Side chains at the interface of a minibinder and a Bacillaceae protease

The starting design is a helical minibinder of 78 residues, set against a Zn-dependent protease from Bacillaceae. Every structure and outcome described here is a computational prediction, untested by experiment.

Target sequence, possibly one domain of the protease: MSVIRTDKWLKQEMYLDPLKLCTKLERYFQDVTEYDIFQHLSRNGMYRHRLKNGDEFIENLSKTNIYKIVKQEHLYLMNKWNGPDIPIFILPSDYTNRKLINEFNGKSGLAFHDKLFLFISDDNSINEIKALFTHEYNHVCRLLHYPKKERKYTLLDTIILEGLAENAVRERFGKSYLASWTAYYSSDNLRKFWEKIISPNKHLIITNRKHNELLYGLRFYPRMLGYAVGYYLVVNYVEENKISMEELLCIPSERIPPQ

Starting binder sequence: MSKEDEKKIEKFEKSITPEELVKFINAYVNGSKSISKEKYDELSKLLTPELIKYLNSFKEFTQEEIESIDKSQKTEND

Predicted complex (target, then binder):
């Protein structure tokens, strides 16, 4: 599989409408409609409104090396992490989402076990796109090397999944490319959050409402609690054990927190 | 959790700003007086076993540590 030439789709008037573009994606999904695909992708940062004819982004996407750069990143990480060859889609991000623009510089990603989406804007630098791909492809590799069905993921599994991916960004590109939530809390707060809040709930499965409440810090919980704790746990484990990302991708989630 | 407890939690959430939540936690855990007695008593009537467990999870946090918790924003895309 290669990086899919989505720029060729976007040059066609019909596919400027994101719902229509999602008909091209149906063959990559099982038993879902283009409407279902559109709702899921737009919820995760894909453009939601018909692009303007002659959009500068579409022209630049065709004339830049971004497809080649992402292919080179894929080949590199596929070899480094013993990961799968999968289709990769590069699509416009939602330019109407102010939080995405202001807090994430107009970029987002979505990983499946068998495909990967990057949602980008004109303002994204090459290293930002490489960092985004690194995070999302790490998810794909974790799903391959830790063969537990996502439906059976516990809260611990989920926070370690996110922590692994962001640690990979730290190792490749340094702290300047990390998500903001990696810096929300002190180490002392994170240790206490793990001990008092996350660890007692570590076995909650993904279908339990409290799983996502703790993961994202919803209701009255600290913001991005599960993500922040997961990153903290992974970084500490890596610092203590001098372990490669390839080895780490195989480690059961239960081994990573303090024993 | 009962439906009655869930309604109490929802009312608690609607009755408190993020800043007030930090003050309430400090009042509950550390005896801080930065929240009014009236507001503290009002919120205390809404406590459920789940909210009490949450509050007790901060027992070993200092006042400064609790004040450092940022409850003002959520991110939707991580």
């Amino acid at each position: 599989m290669s990086v899919i030439r989505t720029d060729k789709w976007l040059k066609q008037e019909m596919y400027l409408d994101p719902l229509k573009l999602c008909t091209k994606l149906e063959r990559y999904f099982q038993d879902v409609t283009e409407y279902d695909i559109f709702q899921h992708l737009s919820r995760n940062g894909m453009y939601r409104h018909r692009l303007k004819n002659g959009d500068e982004f579409i022209e630049n996407l065709s004339k830049t090396n971004i497809y080649k750069i992402v292919k080179q990143e894929h080949l590199y990480l596929m070899n480094k992490w013993n990961g799968p060859d999968i289709p990769i889609f590069i699509l416009p991000s939602d330019y109407t989402n102010r939080k995405l623009i202001n807090e994430f510089n107009g970029k987002s990603g979505l990983a499946f076990h068998d495909k990967l989406f990057l949602f980008i804007s004109d303002d994204n630098s090459i290293n930002e796109i490489k960092a985004l791909f690194t995070h999302e492809y790490n998810h794909v590799c974790r799903l391959l090397h830790y063969p537990k069905k996502e439906r059976k993921y516990t809260l611990l599994d989920t926070i370690i999944l996110e922590g692994l991916a962001e640690n990979a960004v730290r190792e490749r590109f340094g702290k300047s490319y990390l998500a903001s939530w990696t810096a929300y809390y002190s180490s002392d707060n994170l240790r206490k959050f793990w001990e008092k809040i996350i660890s007692p709930n570590k076995h909650l499965i993904i279908t339990n409402r409290k799983h996502n409440e703790l993961l994202y810090g919803l209701r009255f919980y600290p913001r991005m609690l599960g993500y922040a704790v997961g990153y903290y746990l992974v970084v500490n484990y890596v610092e203590e054990n001098k372990i490669s990302m390839e080895e780490l991708l195989c480690i059961p989630s239960e081994r990573i927190p303090p024993q | 959790m009962s439906k009655e407890d869930e309604k109490k939690i929802e009312k608690f959430e609607k009755s408190i700003t993020p800043e007030e939540l930090v003050k309430f936690i400090n009042a509950y855990v550390n005896g801080s007086k930065s929240i009014s007695k009236e507001k503290y008593d009002e919120l205390s009537k809404l406590l459920t076993p789940e909210l009490i467990k949450y509050l007790n999870s901060f027992k070993e946090f200092t006042q400064e540590e609790i004040e450092s918790i940022d409850k003002s924003q959520k991110t939707e895309n991580d």

Below, residues numbered up to 78 are the binder's and higher numbers are the target's. A target loop running from Arg219 to Arg223 forms one side of the site. Its Phe220 lies against the binder's Ile9, Glu13, Leu21, Leu51 and Tyr54, while Arg219 pairs with Glu6 and Glu13, and Arg223 meets Gln73. The other side is a helical stretch of the target bearing Asn189, Lys192, Phe193 and Lys196, which the binder covers with Ser57, Glu60, Phe61, Glu65, Ser68 and Ile69.

Each trial modifies the best design so far, called the reference, and is compared with it. The starting design is the first reference.

Trial 1. Phe61Ala comes out far behind in the prediction. Phe61, in the loop between binder helices 4 and 5, rests against the target's Lys192 and Phe193. Alanine leaves only a methyl group, and the binder can no longer be placed reliably. The ring probably covers nonpolar surface on both the lysine chain and the neighbouring phenylalanine.

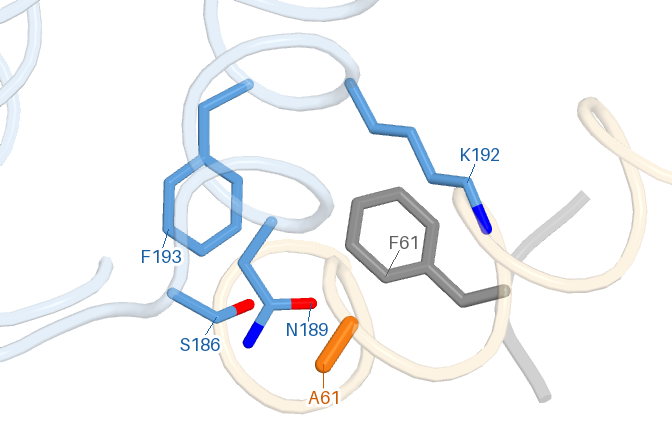
Phe61Ala laid onto the reference pose near target Asn189, Lys192 and Phe193, with the old side chain gray, the new one orange and target residues blue. These views use one predicted model apiece and draw its polar contacts as dashes; the text follows the consensus of the predictions, so the two can differ.

Trial 2. Tyr54Phe + Ser68Glu + Gln73Leu finishes about level, so the reference stays. Phe54 still lies against target Phe220 and Tyr221 but lacks the hydroxyl for a hydrogen bond to the Phe220 backbone. Glu68 keeps a hydrogen bond to Asn189 and adds one to Ser186, while Leu73 lets go of Arg223. The pose shifts and Glu65 gains a backbone hydrogen bond with Asn189, so gains may offset losses.

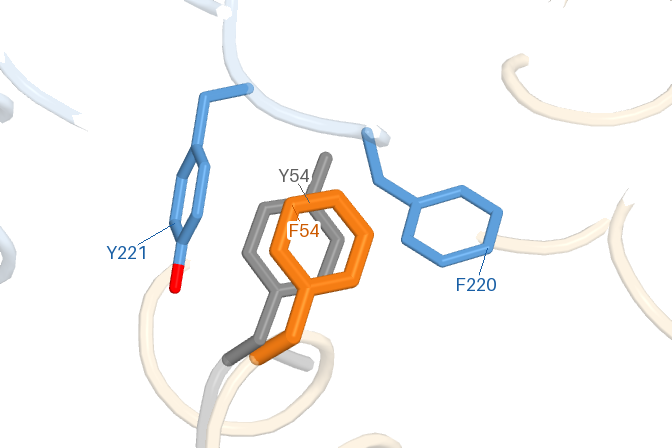
Tyr54Phe beside target Phe220 and Tyr221.

Trial 3. Ile69Asn falls far behind. Ile69, on helix 5, packs against the target's Phe193 and Pro222, spanning the two sides of the site. With asparagine, no dependable pose emerges. The residues are similar in size, so the likely problem is a polar amide in a nonpolar space.

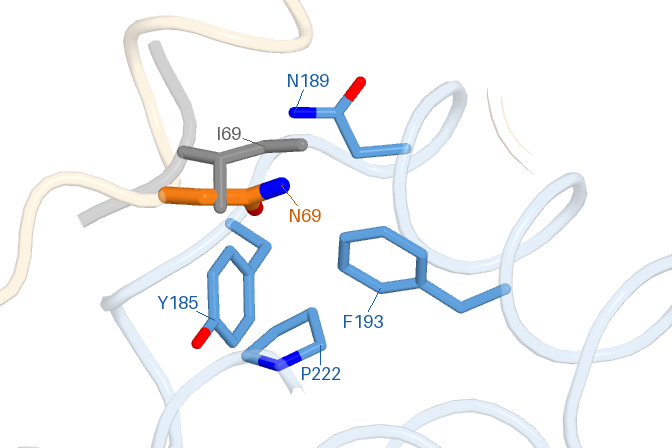
Ile69Asn among target Tyr185, Asn189, Phe193 and Pro222.

Trial 4. With Tyr54Lys, the design comes out behind. The helix 4 ring that lay against target Phe220 and Tyr221 gives way to a flexible, charged chain, and the binder's placement becomes uncertain. Since phenylalanine is tolerated in trial 2, the ring seems to matter more than the hydroxyl.

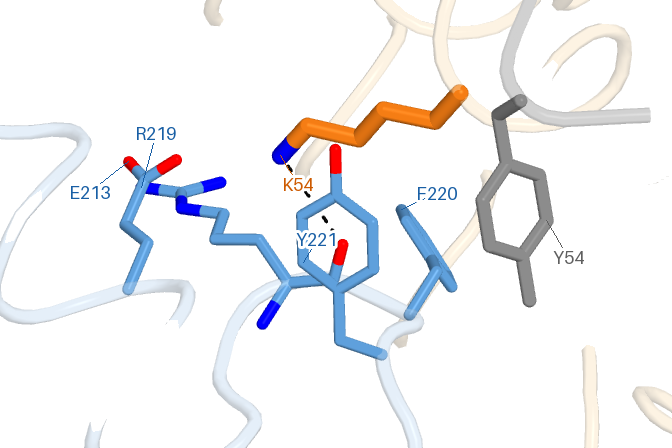
Tyr54Lys near target Glu213, Arg219, Phe220 and Tyr221.

Trial 5. Glu6Asp + Leu21Ser + Glu65Asp makes little difference and is not kept. The shorter Asp6 loses the salt bridge to target Arg219, and Ser21 no longer reaches Phe220. Asp65 retains the salt bridge to Lys192 and adds a backbone hydrogen bond with Asn189, though it remains near the like-charged Asp188. The lost contacts appear dispensable in this combination.

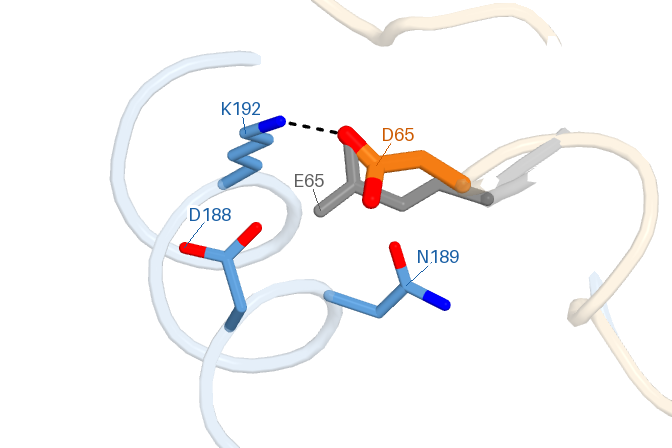
Glu65Asp with target Asp188, Asn189 and Lys192.

Trial 6. Tyr54Trp + Glu60Asp + Phe61Lys lands far behind in the prediction. It enlarges the ring beside target Phe220, shortens the acid that paired with Lys196, and puts a positive charge where Phe61 met Lys192. No convincing pose results. Given trial 1, losing Phe61 could be enough, but the replacements cannot be separated here.

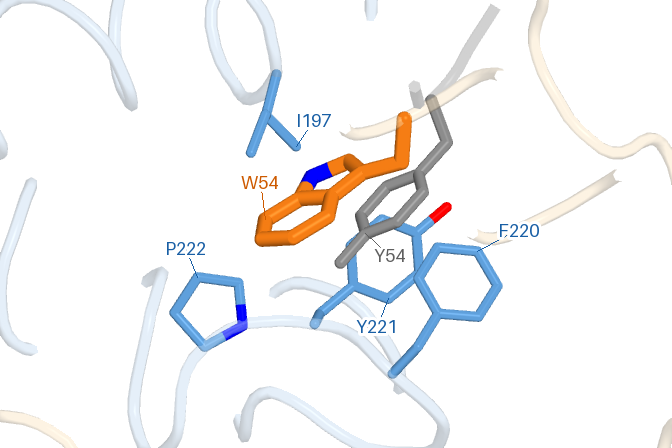
Tyr54Trp near target Ile197, Phe220, Tyr221 and Pro222.

Trial 7. Thr48Val + Glu67Asn + Asp70Tyr comes out far ahead, and all three replacements enter the reference. None of the old residues has a lasting contact with the target, nor do Val48 and Asn67. Tyr70, however, reaches from helix 5 to pack against Pro222 and hydrogen bond to the Phe220 backbone. Ile69 also gains contact with Asn189, and Gln73 a hydrogen bond to Tyr185. Aromatic rings sit well against proline, making Tyr70 a plausible contributor, although it is not tested alone.

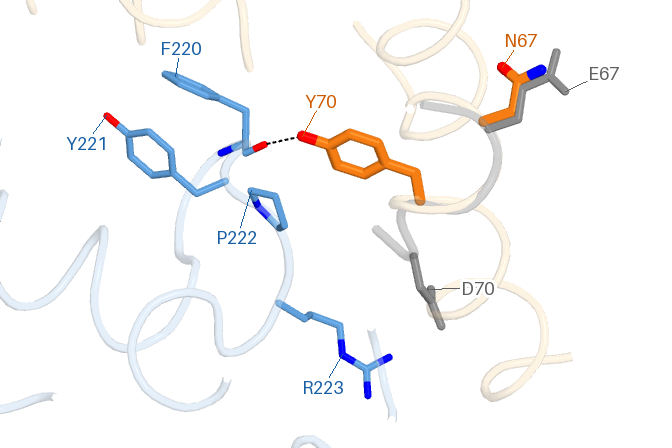
Asp70Tyr and Glu67Asn with target Phe220, Tyr221, Pro222 and Arg223.

Trial 8. Glu6Leu runs about even with the new reference and is set aside. Glu6, on helix 1, now forms salt bridges with target Arg209 and Arg219, which leucine only grazes. Meanwhile the binder's Glu50 picks up Arg209 and a hydrogen bond to Tyr221, but nears the like-charged Glu213. Either the Glu6 bridges are worth little or this rearrangement compensates.

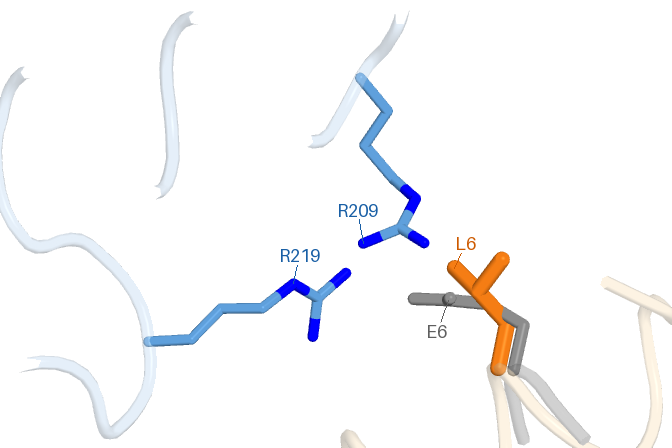
Glu6Leu beside target Arg209 and Arg219.

Trial 9. Phe61Leu puts the design far behind. Where phenylalanine packs against target Asn189, Lys192 and Phe193, leucine merely brushes the first two. The adjacent Glu60 loses its backbone hydrogen bond with Lys192 and its packing on Lys196, though Ser72 gains contact with Tyr184. Being hydrophobic is apparently insufficient here without the reach and flat face of the ring.

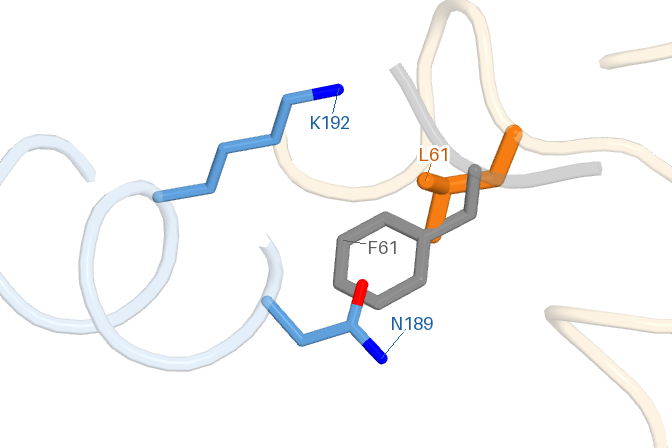
Phe61Leu near target Asn189 and Lys192, with the old binder laid onto the new pose.

Trial 10. Glu10Val leaves the prediction essentially unchanged, and the reference stands. Either side chain at this helix 1 position only skims target Arg219, so there is probably little interaction to lose or gain.

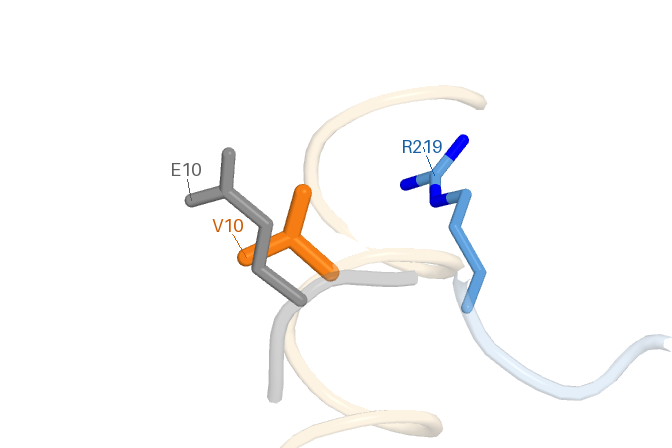
Glu10Val beside target Arg219.

Trial 11. Glu13Tyr + Leu51Val + Gln73Leu comes out behind. Tyr13 stays against target Arg219 but gives up the salt bridge and the contact with Phe220, which the smaller Val51 still touches. Leu73 lies along Arg223 but cannot make glutamine's hydrogen bonds to that residue's backbone and to Tyr185. A new salt bridge from Glu10 to Arg219 seemingly fails to repay these losses, and no single replacement can be blamed.

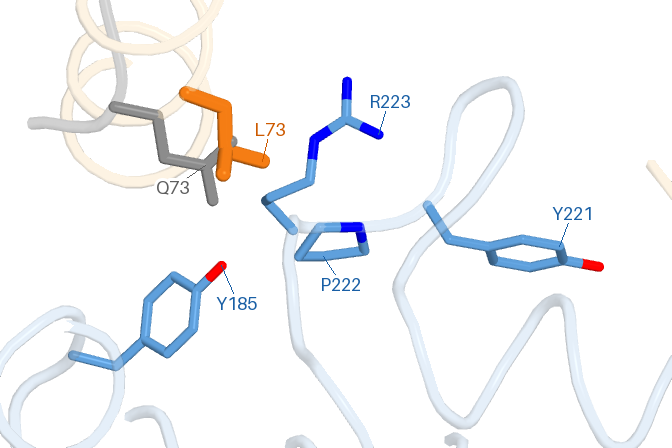
Gln73Leu among target Tyr185, Tyr221, Pro222 and Arg223.

Trial 12. Asn30His moves ahead in the prediction and is carried forward. Neither residue at this helix 2 position makes a persistent contact with the target. Elsewhere, the binder's Lys74 gains a backbone hydrogen bond with Arg223. The effect may be indirect, as the contacts do not explain how histidine helps.

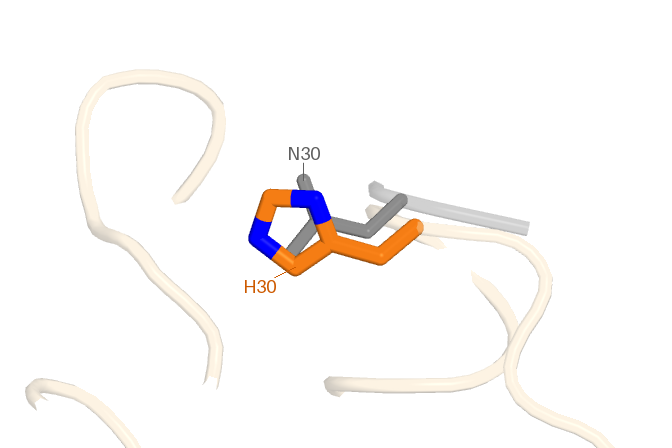
Asn30His, with no target residue close enough to be drawn.

Trial 13. Glu13Asp + Leu21Glu + Phe61Glu ends far behind the updated reference. Besides shortening the acid paired with target Arg219, it puts charges where Leu21 met Phe220 and where Phe61 met Phe193. The binder has no well-defined placement, plausibly because stripping water from carboxylates to bury them against nonpolar rings is costly.

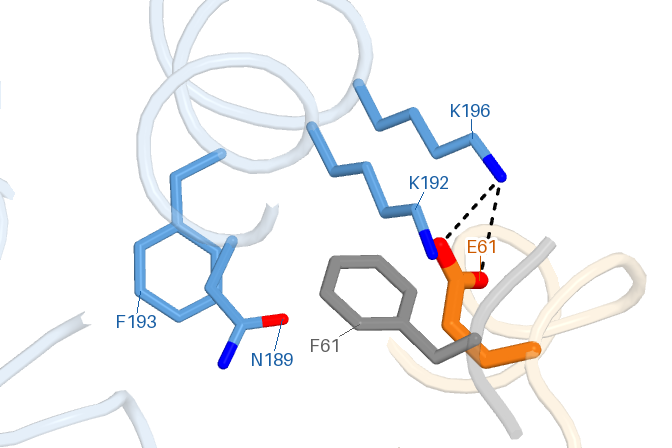
Phe61Glu near target Asn189, Lys192, Phe193 and Lys196.

Trial 14. For Ile9Met + Tyr54Leu + Tyr70Phe, the result is far behind. All three positions touch target Phe220 in the reference. Methionine is more flexible than isoleucine, Leu54 lacks the ring that met Ile197, Phe220 and Tyr221, and neither tyrosine's hydroxyl remains to bond with the Phe220 backbone. With no trustworthy pose, a combined loss of fit around this loop is only an inference.

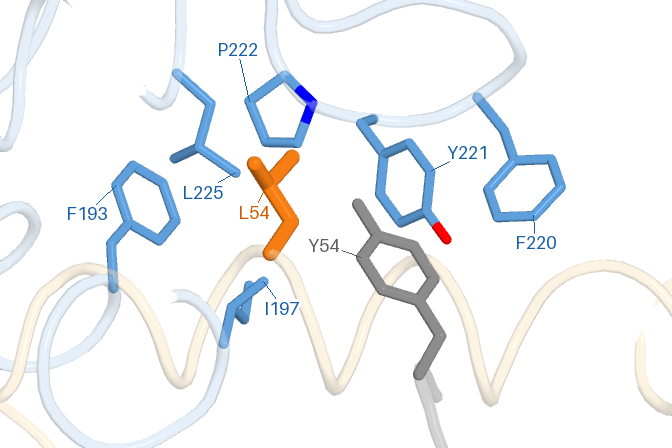
Tyr54Leu laid onto the reference pose near target Ile197, Phe220, Tyr221 and Pro222.

Trial 15. Phe61Glu on its own comes out far behind. Glutamate might in principle pair with target Lys192, but it offers no ring to cover Asn189 and Phe193, and the pose is again uncertain. This replacement alone could account for the outcome of trial 13.

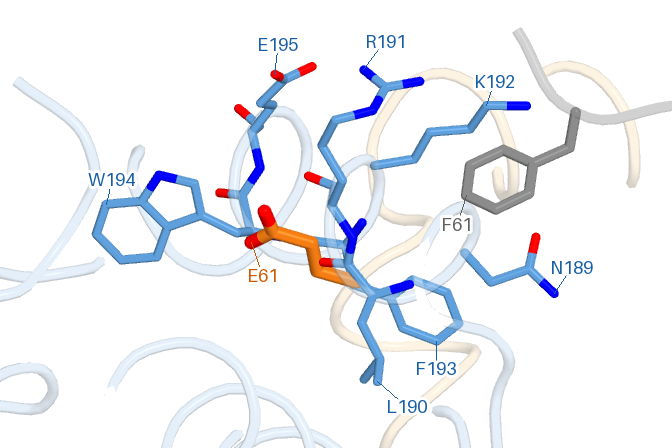
Phe61Glu laid onto the reference pose beside target Asn189, Lys192 and Phe193.

Trial 16. Glu13Asp alone holds about level and is not adopted. Aspartate still packs against target Arg219 and Phe220 but loses the salt bridge. The binder's Phe12 gains contact with Phe220, while Lys74 loses its bond to Arg223. The bridge therefore seems optional, and this replacement is unlikely to drive trial 13.

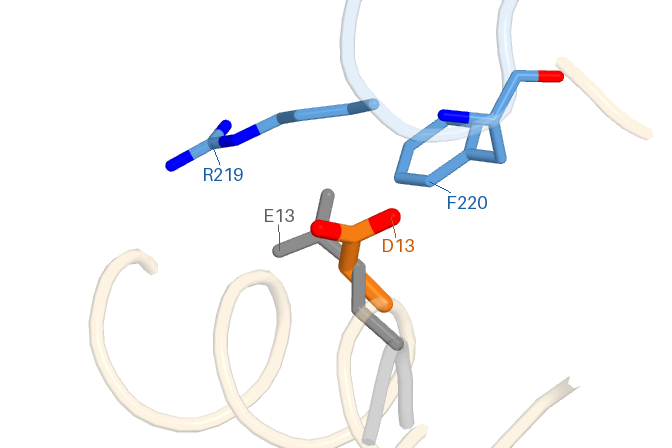
Glu13Asp with target Arg219 and Phe220.

Trial 17. Leu51Met + Glu60Asp + Phe61Arg drops far behind. Met51 alters a contact with target Phe220, Asp60 shortens the partner of Lys196, and Arg61 brings positive charge to a surface already carrying lysines. No reliable pose is found. Loss of the Phe61 ring is the likeliest cause, as every variant lacking it fares similarly.

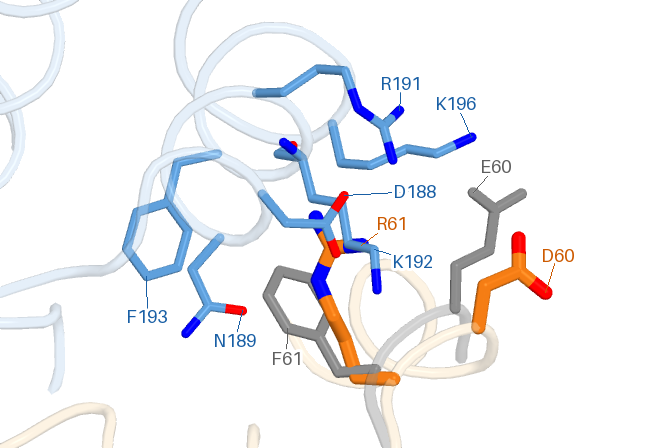
Phe61Arg and Glu60Asp laid onto the reference pose near target Asn189, Lys192, Phe193 and Lys196.

Trial 18. Glu6Asp + Leu21Phe + Ser68Thr comes out behind in the prediction. Asp6 keeps the salt bridge to target Arg209 but loses Arg219, Phe21 meets Phe220 as leucine does, and position 68 has no stable contact before or after. Lys74 loses its bond to Arg223, Tyr54 gains contact with Pro222, and Glu50 bonds to Tyr221 while approaching the like-charged Glu213. These mixed changes point to no clear cause.

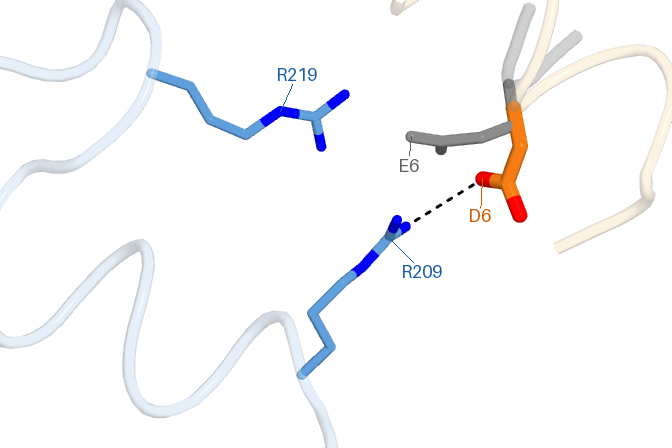
Glu6Asp beside target Arg209 and Arg219.

The best design overall is that of trial 12, carrying Asn30His + Thr48Val + Glu67Asn + Asp70Tyr. It comes out far ahead of the starting design, and its interface is predicted with confidence.

Final binder sequence: MSKEDEKKIEKFEKSITPEELVKFINAYVHGSKSISKEKYDELSKLLVPELIKYLNSFKEFTQEEINSIYKSQKTEND

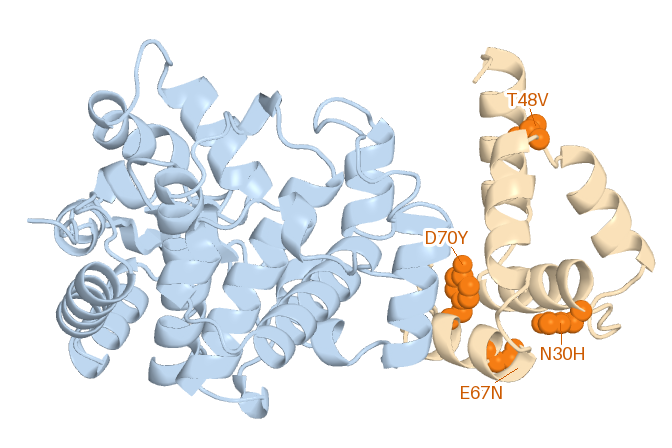
The whole final complex, with the target pale blue, the binder pale orange and side chains that differ from the start as orange spheres.

Against this target, the predictions favor aromatic and nonpolar side chains covering Phe193 and the loop from Phe220 to Pro222. The clearest preference is for phenylalanine at binder position 61, where even leucine falls well short. Position 69 favors nonpolar isoleucine over polar asparagine, and position 54 appears to need a ring such as tyrosine or phenylalanine. Tyrosine at 70 adds packing on Pro222 and a hydrogen bond to the loop's backbone, though its benefit is seen only together with Val48 and Asn67. Histidine is favored at 30 for reasons that remain unclear.

Around this core, binder acids complement the target's lysines and arginines, but the salt bridges from positions 6 and 13 can each be given up at little predicted cost. What the predictions argue against is shrinking or charging position 61, making position 69 polar, or exchanging the ring at 54 for a flexible charged chain.